The target is a transcriptional regulator from an unclassified Oleiphilus, possibly just one domain of it.

Target sequence: MSIEIPVYMMRRPETCRTLGKGRTAFYNDISKGLMTPGVAITSRTVAWPSDEVFAVMKARIAGKSEAELKELVQNLLERRELGEA

Starting nanobody, numbered sequentially along the chain: QVQLQESGGGLVQPGGSLRLSCAASGSISRYAAMGWYRQAPGKQREPVAISFPNGDTEYAEPVKGRFTISRDNAQNKVYLQMNSLKPEDTAVYYCWLYDYIFDTESWGQGTQVTVSS

The two are predicted to dock like this:
């Protein structure tokens, strides 16, 4: 029996640690399209879906180029807009 | 490969308690979810409790407030404290691990929990 892989929401400090990035470098990556922007989970907090964080992390471990990372991020953002389950 | 070994199941009266344990061995990354699923006779396997890599937990509605998942990351163990047990909790309980780095899913062989007066 196959089950859906659970997605959990990661706050900025955990996301930065997972990606090996400092706060400034992390937000620079977002502005360059190398990382997805945070999702509001309350009026005061943003978080990143775990599947997106691990996708970017794995792409960086695999040595993907900046162009490939931007394409990955664009695909992740399109997935958000389509409301995929 | 990851191997999961459950223990702690048994027969208990309604209102009683049990504590399940699961030890994981093998190649496990820092980014693994661990948890418990159960399957009652004639029903599909369903999630009970999940502990995520960041320490967040998630519980199925029928067990909220009665069951508590906990985890020892140093020893790669996960536990399920089951209180206020009801006959409807009767099932085989399976330890489960998902490794987000390797994209691998692992299951234990299961341990029987029976709640009967």
């Amino acid at each position: 029996m196959s089950i859906e892989i659970p997605v959990y929401m990661m706050r900025r400090p955990e996301t930065c640690r997972t990606l090996g990035k400092g706060r400034t470098a992390f937000y620079n990556d977002i502005s360059k399209g190398l990382m997805t922007p945070g999702v509001a989970i309350t009026s005061r907090t943003v978080a990143w879906p775990s599947d997106e964080v691990f996708a970017v992390m794995k792409a960086r471990i695999a040595g993907k180029s900046e162009a490939e990372l931007k394409e990955l991020v664009q695909n992740l953002l399109e997935r958000r807009e389509l409301g995929e389950a | 490969q990851v191997q999961l070994q459950e223990s702690g199941g048994g027969l208990v009266q309604p209102g009683g308690s049990l504590r399940l344990s699961c030890a994981a061995s093998g190649s496990i990354s820092r980014y693994a979810a661990m948890g418990w699923y159960r399957q009652a006779p004639g029903k599909q396997r369903e999630p009970v409790a999940i502990s995520f890599p960041n320490g967040d937990t998630e519980y199925a509605e029928p067990v909220k407030g009665r069951f508590t998942i906990s985890r020892d990351n140093a020893q790669n163990k996960v536990y399920l404290q089951m209180n206020s047990l009801k006959p409807e909790d009767t099932a085989v309980y399976y330890c489960w691990l998902y490794d987000y780095i390797f994209d691998t899913e692992s299951w234990g062989q299961g341990t029987q929990v029976t709640v009967s007066s």

All structures and outcomes here are computed rather than measured, so real binding may differ.

## Mutant 1: CDR1 and CDR2

With Arg30Ile in CDR1 and Glu58Gln in CDR2, the nanobody was predicted to bind better. Neither original residue had a lasting contact with the target, and Ile30 made none either. Gln58 just grazed the target's Val7, while the binder's Tyr31 lost its packing against the target's Met57. These contacts do not explain the gain. The mutant became the incumbent, the design to build on and beat.

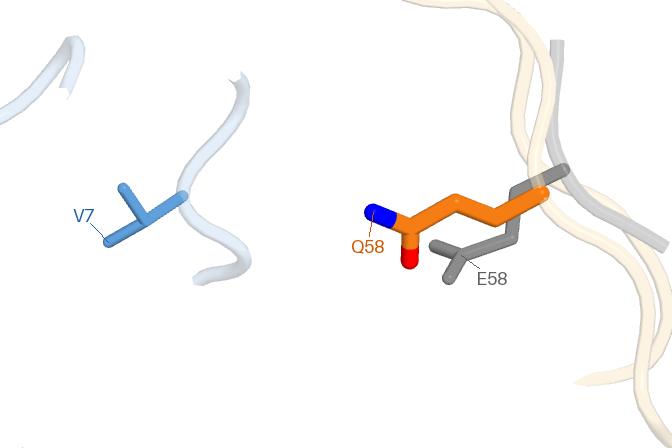
Glu58Gln beside the target's Val7, with the old side chain in gray, the new one in orange and the target in blue. Here and below, any dashes link polar atoms that lie close in one sampled model; the text follows the consensus of the predictions, so the two can differ.

## Mutant 2: positions 101 and 105

Ile101Leu and Glu105Gln, both in CDR3, were predicted to stabilize the complex. Ile101 had packed against Phe54 and Met57 on a target helix, whereas Leu101 only brushed Met57, Lys58 and Ile61. Gln105, like the glutamate before it, lightly touched the target's Met1, Ile3 and Ile5. A neutral amide may suit those greasy neighbors better than a charge, though neither substitution was tested alone. Both were carried forward.

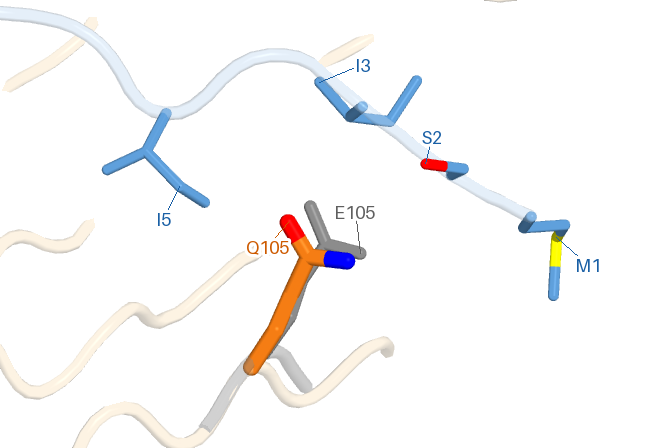
Glu105Gln near the target's Met1, Ser2, Ile3 and Ile5.

## Mutant 3: small CDR1 residues

Ser29Thr with Ala32Ser left predicted binding about the same. Neither position engaged the target consistently, before or after. The binder's Tyr31 regained its contact with the target's Met57, to no evident benefit, and the incumbent stayed.

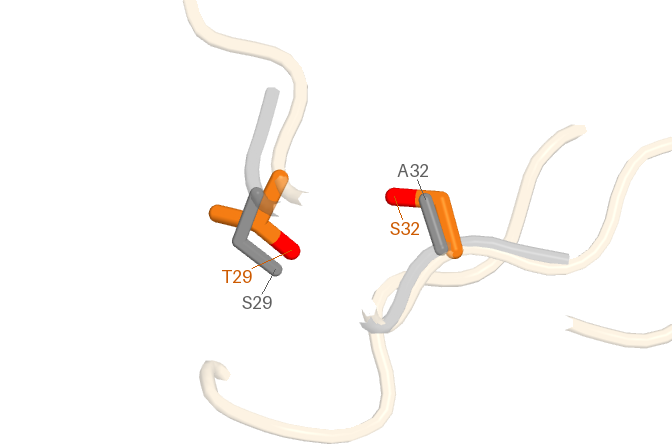
Ser29Thr and Ala32Ser, with no target residue close enough to draw.

## Mutant 4: tyrosine to phenylalanine

The predicted effect of Tyr31Phe, Tyr98Phe and Tyr100Phe was negative. The rings still packed: Phe98 against the target's Ile5, and Phe100 against its Ile5, Tyr8 and Phe54. Phe31 even extended its reach from the target's Phe54 to Thr18 and Met57. But Tyr100 had hydrogen-bonded to the backbone of the target's Pro6, which phenylalanine, lacking a hydroxyl, could not do. That loss is a plausible cause, and the incumbent kept its tyrosines.

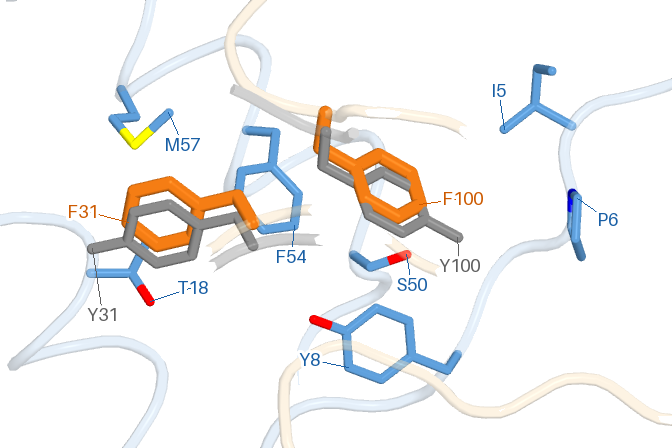
Tyr100Phe and Tyr31Phe among target residues including Pro6, Tyr8, Phe54 and Met57.

## Mutant 5: lysines in CDR3

A mutant carrying Tyr98Lys and Gln105Lys was predicted to bind far worse. Tyr98 had rested on the target's Ile5, and Gln105 had skimmed its Met1, Ile3 and Ile5. With the lysines, no reliable binding arrangement emerged, so there were no new contacts to read. Charges beside this hydrophobic stretch were probably costly, and both were discarded.

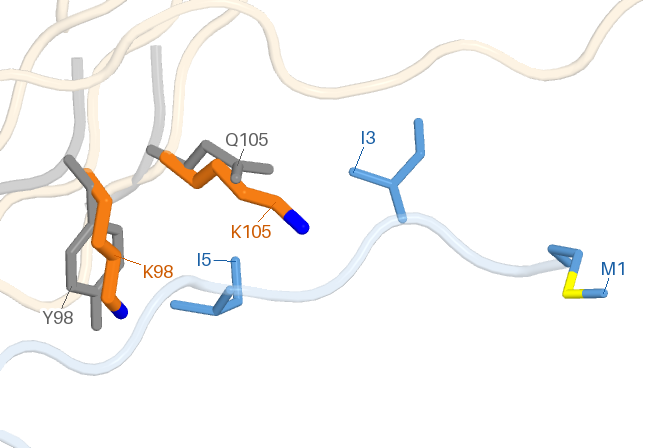
Gln105Lys and Tyr98Lys with the target's Met1, Ile3 and Ile5.

## Mutant 6: positions 58 and 103

Gln58Leu and Asp103Gln were predicted to destabilize the complex. The binder's Leu58 lost the glutamine's faint contact with the target's Val7 and Tyr8. In CDR3, Asp103 had formed a salt bridge with the target's Lys58. Gln103 still packed against that lysine and hydrogen-bonded to it, but a neutral amide likely replaced only part of the attraction between opposite charges. The incumbent stood.

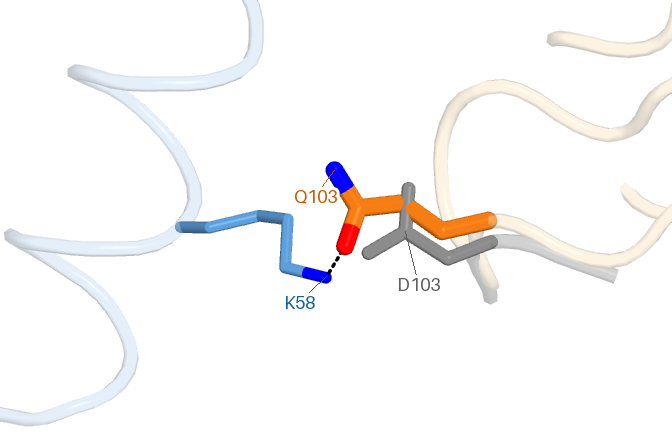
Asp103Gln next to the target's Lys58.

## Mutant 7: positions 31 and 54

Combining Tyr31Phe with Asn54Ser had a strongly negative predicted effect. Phe31 again spread over the target's Thr18, Phe54 and Met57. In CDR2, Ser54 kept the asparagine's hydrogen bond to the target's Glu14 but lost its packing against Tyr8. The binder's Asp56 also ended up close to Glu14, placing like charges together. Lost packing and repulsion may both have contributed, and the pair was dropped.

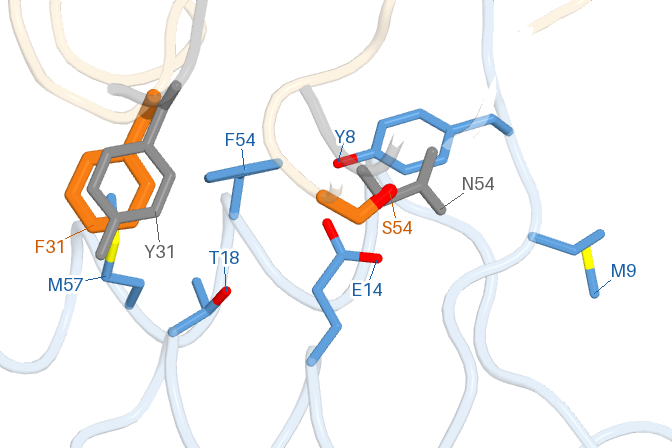
Asn54Ser and Tyr31Phe with target residues including Tyr8, Glu14, Phe54 and Met57.

## Mutant 8: positions 98 and 103

Tyr98Leu plus Asp103Gly was predicted to destabilize the complex severely. Leu98 still lay against the target's Ile5, but Gly103 had no side chain to offer its Lys58, so both the salt bridge and the packing there vanished. The binder's Tyr100 also lost contact with Ile5, while Leu101 settled onto the target's Met57. Abandoning the lysine probably accounted for part of the damage. Neither substitution was kept.

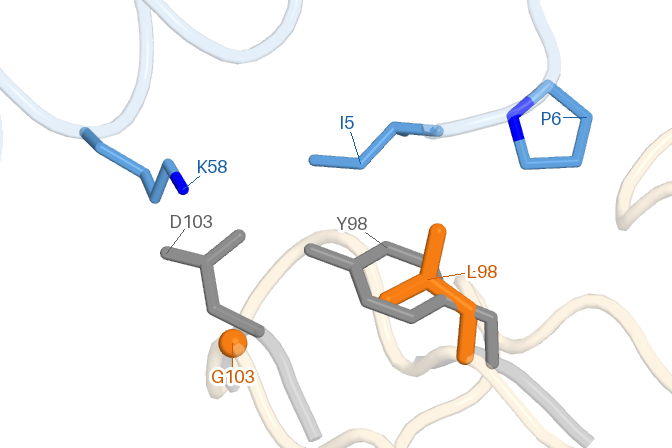
Tyr98Leu and Asp103Gly with the target's Ile5, Pro6 and Lys58.

## Mutant 9: larger aromatics

The combination of Tyr31Trp, Phe52Tyr and Tyr100Trp was predicted to bind worse. Trp31 added the target's Met57 to its contact with Phe54, and Tyr52 in CDR2 sat on the target's Pro6 and Tyr8 as phenylalanine had. Trp100 preserved the tyrosine's packing and made a hydrogen bond from its own backbone to the target's Lys58, but the bond to Pro6 was gone. Extra bulk apparently did not make up for it, and the incumbent held.

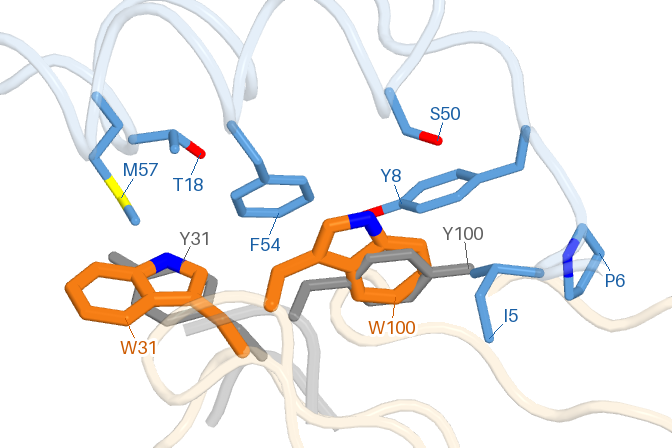
Tyr100Trp and Tyr31Trp among target residues including Pro6, Tyr8, Phe54 and Met57.

## Mutant 10: aromatics at 98 and 105

For Tyr98Trp with Gln105Tyr, the predicted effect was large and negative. Trp98 stayed on the target's Ile5, and Tyr105 packed against its Ile3, which glutamine had only brushed. Meanwhile the binder's Leu101 gained packing on the target's Met57, but Tyr100 lost it on Ile5. The bigger side chains may have crowded CDR3 out of its fit, and they were not retained.

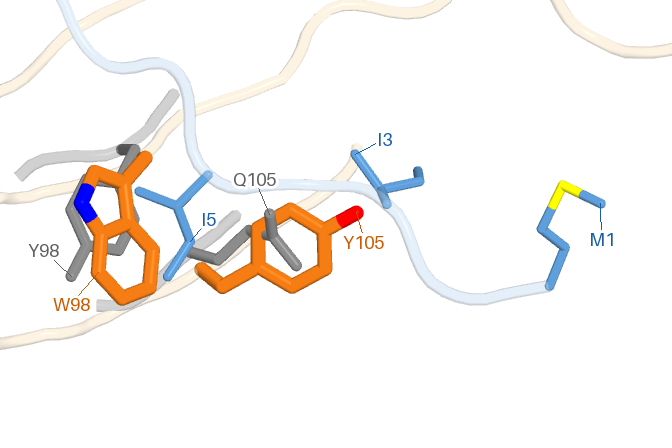
Gln105Tyr and Tyr98Trp beside the target's Met1, Ile3 and Ile5.

## Mutant 11: histidine and glutamate

Tyr98His and Asp103Glu gave a nanobody predicted to bind worse. His98 packed against the target's Ile5, Glu103 maintained the salt bridge with its Lys58, and Leu101 gained packing on its Met57. The contacts offer no clear explanation, but preserving the charge pair was evidently not enough. The incumbent was unchanged.

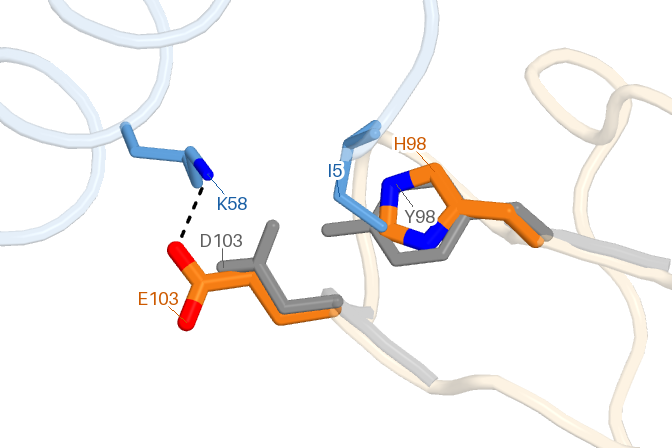
Asp103Glu and Tyr98His with the target's Lys58 and Ile5.

## Mutant 12: positions 56 and 98

Asp56Met together with Tyr98Gly made little difference to predicted binding. Met56 grazed the target's Met9 as aspartate had, and Gly98 kept only a trace of the contact with its Ile5. Elsewhere, the binder's Tyr31 picked up the target's Met57, framework Arg45 reached Ile3, and Asn54 hydrogen-bonded to the backbone of Met9.

Those gains, or the removal of an acid near the target's Glu14, may have offset the missing ring. Tyr98 was thus dispensable in this setting, although the tie left the incumbent in place.

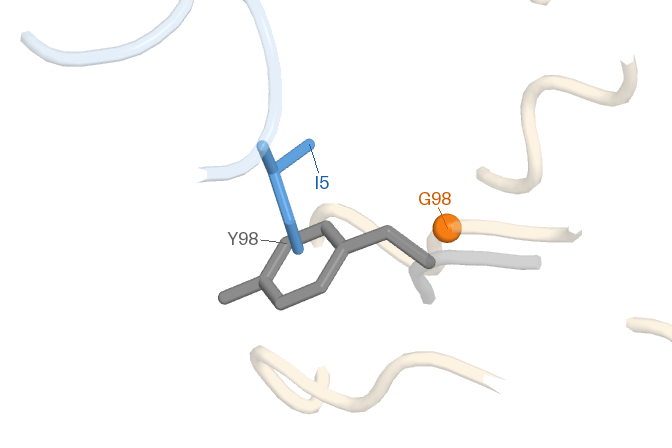
Tyr98Gly next to the target's Ile5.

## Mutant 13: glutamine and methionine

Tyr31Gln and Asn54Met were predicted to destabilize the complex greatly. Gln31 still met the target's Phe54, though without an aromatic ring. The binder's Met54 lay against the target's Glu14 and Arg17, giving up the asparagine's packing on Tyr8 and its hydrogen bond to Glu14. A nonpolar side chain probably suited those charged neighbors poorly. The mutant was set aside.

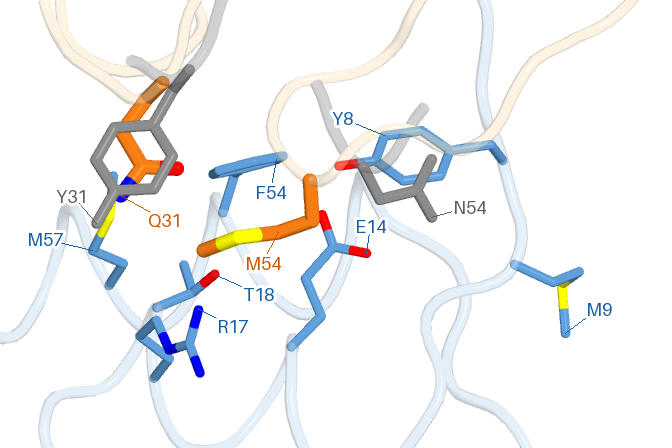
Asn54Met and Tyr31Gln with target residues including Tyr8, Glu14, Arg17 and Phe54.

## Mutant 14: positions 52, 98 and 100

With Phe52Tyr, Tyr98Ile and Tyr100Arg, the nanobody was predicted to bind much worse. The original rings had together covered the target's Ile5, Pro6, Tyr8 and Phe54, and the mutant could not be placed on the target with any certainty. Arginine's charge in Tyr100's largely hydrophobic site is a reasonable suspect, though the other substitutions could share the blame. None was adopted.

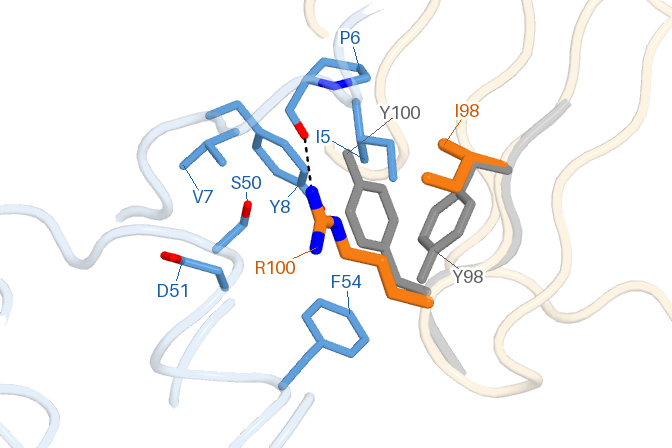
Tyr100Arg and Tyr98Ile among target residues including Ile5, Pro6, Tyr8 and Phe54.

## Mutant 15: one substitution per loop

The predicted effect of Ala32Ser, Gly55Ser and Phe102Leu was positive. None of these positions held a contact with the target, before or after, but each sat next to one that did. The binder's Tyr31 and Leu101 now packed against the target's Met57, and Asn54 gained a hydrogen bond to the backbone of its Met9.

The substitutions may have adjusted how the loops presented these residues. Ala32Ser had brought no gain alongside Ser29Thr, and no single change can be credited here. This mutant became the incumbent.

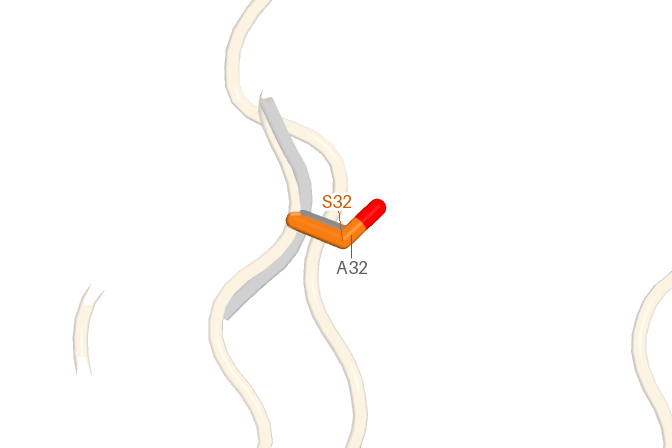
Ala32Ser, with no target residue near enough to draw.

## Mutant 16: positions 50, 98 and 100

Ile50Met, Tyr98Arg and Tyr100Phe were predicted to destabilize the complex sharply. Met50 in CDR2 kept isoleucine's contact with the target's Pro6, and Arg98 still touched its Ile5, though now with a charged side chain. Phe100 held on to the target's Tyr8 and Phe54 but lost both Ile5 and the hydrogen bond to Pro6. The binder's Asn54 also lost its bond to the target's Met9. These losses probably added up, and the incumbent remained.

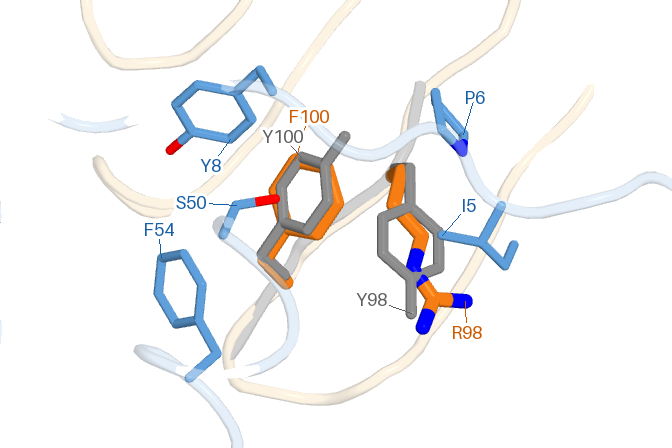
Tyr100Phe and Tyr98Arg among target residues including Ile5, Pro6, Tyr8 and Phe54.

## Mutant 17: valine and histidine

A nanobody with Tyr98Val and Tyr100His was predicted to bind far worse. Both tyrosines had packed on the target's Ile5, and no dependable model of the complex was obtained without them. Histidine is shorter and more polar than tyrosine, and may have been unable to cover the target's Tyr8 and Phe54 while reaching the Pro6 backbone. The pair was rejected.

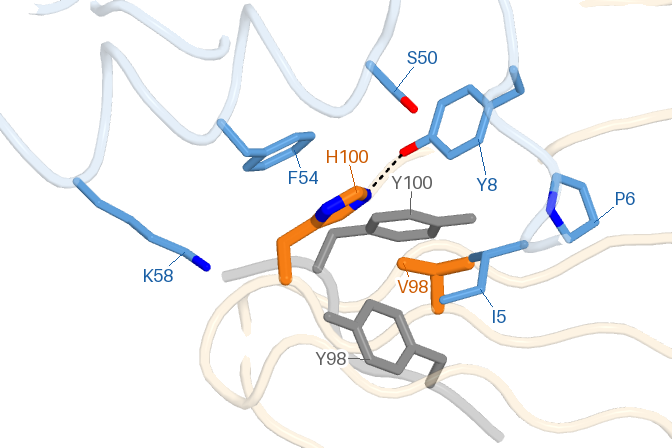
Tyr100His and Tyr98Val among target residues including Ile5, Pro6, Tyr8 and Phe54.

## What the predictions favor

Mutant 15 was the best design overall, predicted to bind far better than the starting nanobody through a confidently modelled interface. It carried Arg30Ile, Ala32Ser, Gly55Ser, Glu58Gln, Ile101Leu, Phe102Leu and Glu105Gln.

Final sequence: QVQLQESGGGLVQPGGSLRLSCAASGSISIYSAMGWYRQAPGKQREPVAISFPNSDTQYAEPVKGRFTISRDNAQNKVYLQMNSLKPEDTAVYYCWLYDYLLDTQSWGQGTQVTVSS

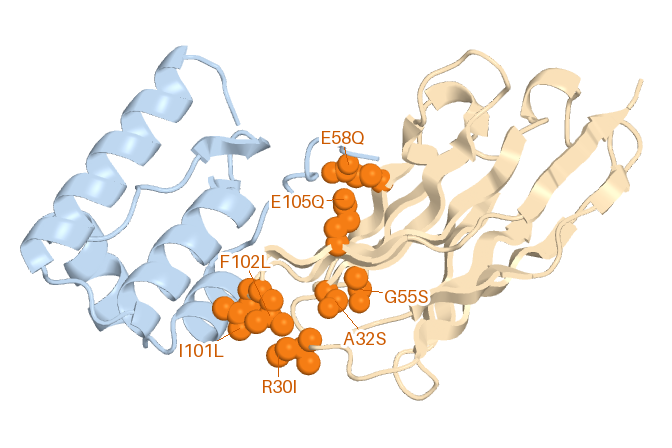
The final complex, with the target in pale blue, the binder in pale orange and side chains that differ from the start as orange spheres.

The predictions favor hydrophobic cover for the target's N-terminal stretch. The binder's Tyr37, Trp96 and Trp107 packed on Ile3, Tyr98 on Ile5, Ile50 and Phe52 on Pro6, and Phe52 and Pro53 on Tyr8. On the target's helix, Phe54 and Met57 were covered by the binder's Tyr31, with Leu101 also on Met57.

They also favor well-placed polar groups: tyrosine at binder position 100 to pack and bond to the target's Pro6 backbone, asparagine at 54 for its Glu14 and Met9 backbone, and aspartate at 103 for its Lys58. Every mutant that replaced one of these was predicted to bind worse, although each carried other substitutions too.

The gains came from residues at the rim of the interface or just outside it, including neutral glutamines in place of glutamates at binder positions 58 and 105. The predictions argue against positive charges at binder positions 98, 100 and 105, against enlarging the aromatics, and against trading a hydrogen bond or salt bridge for more bulk.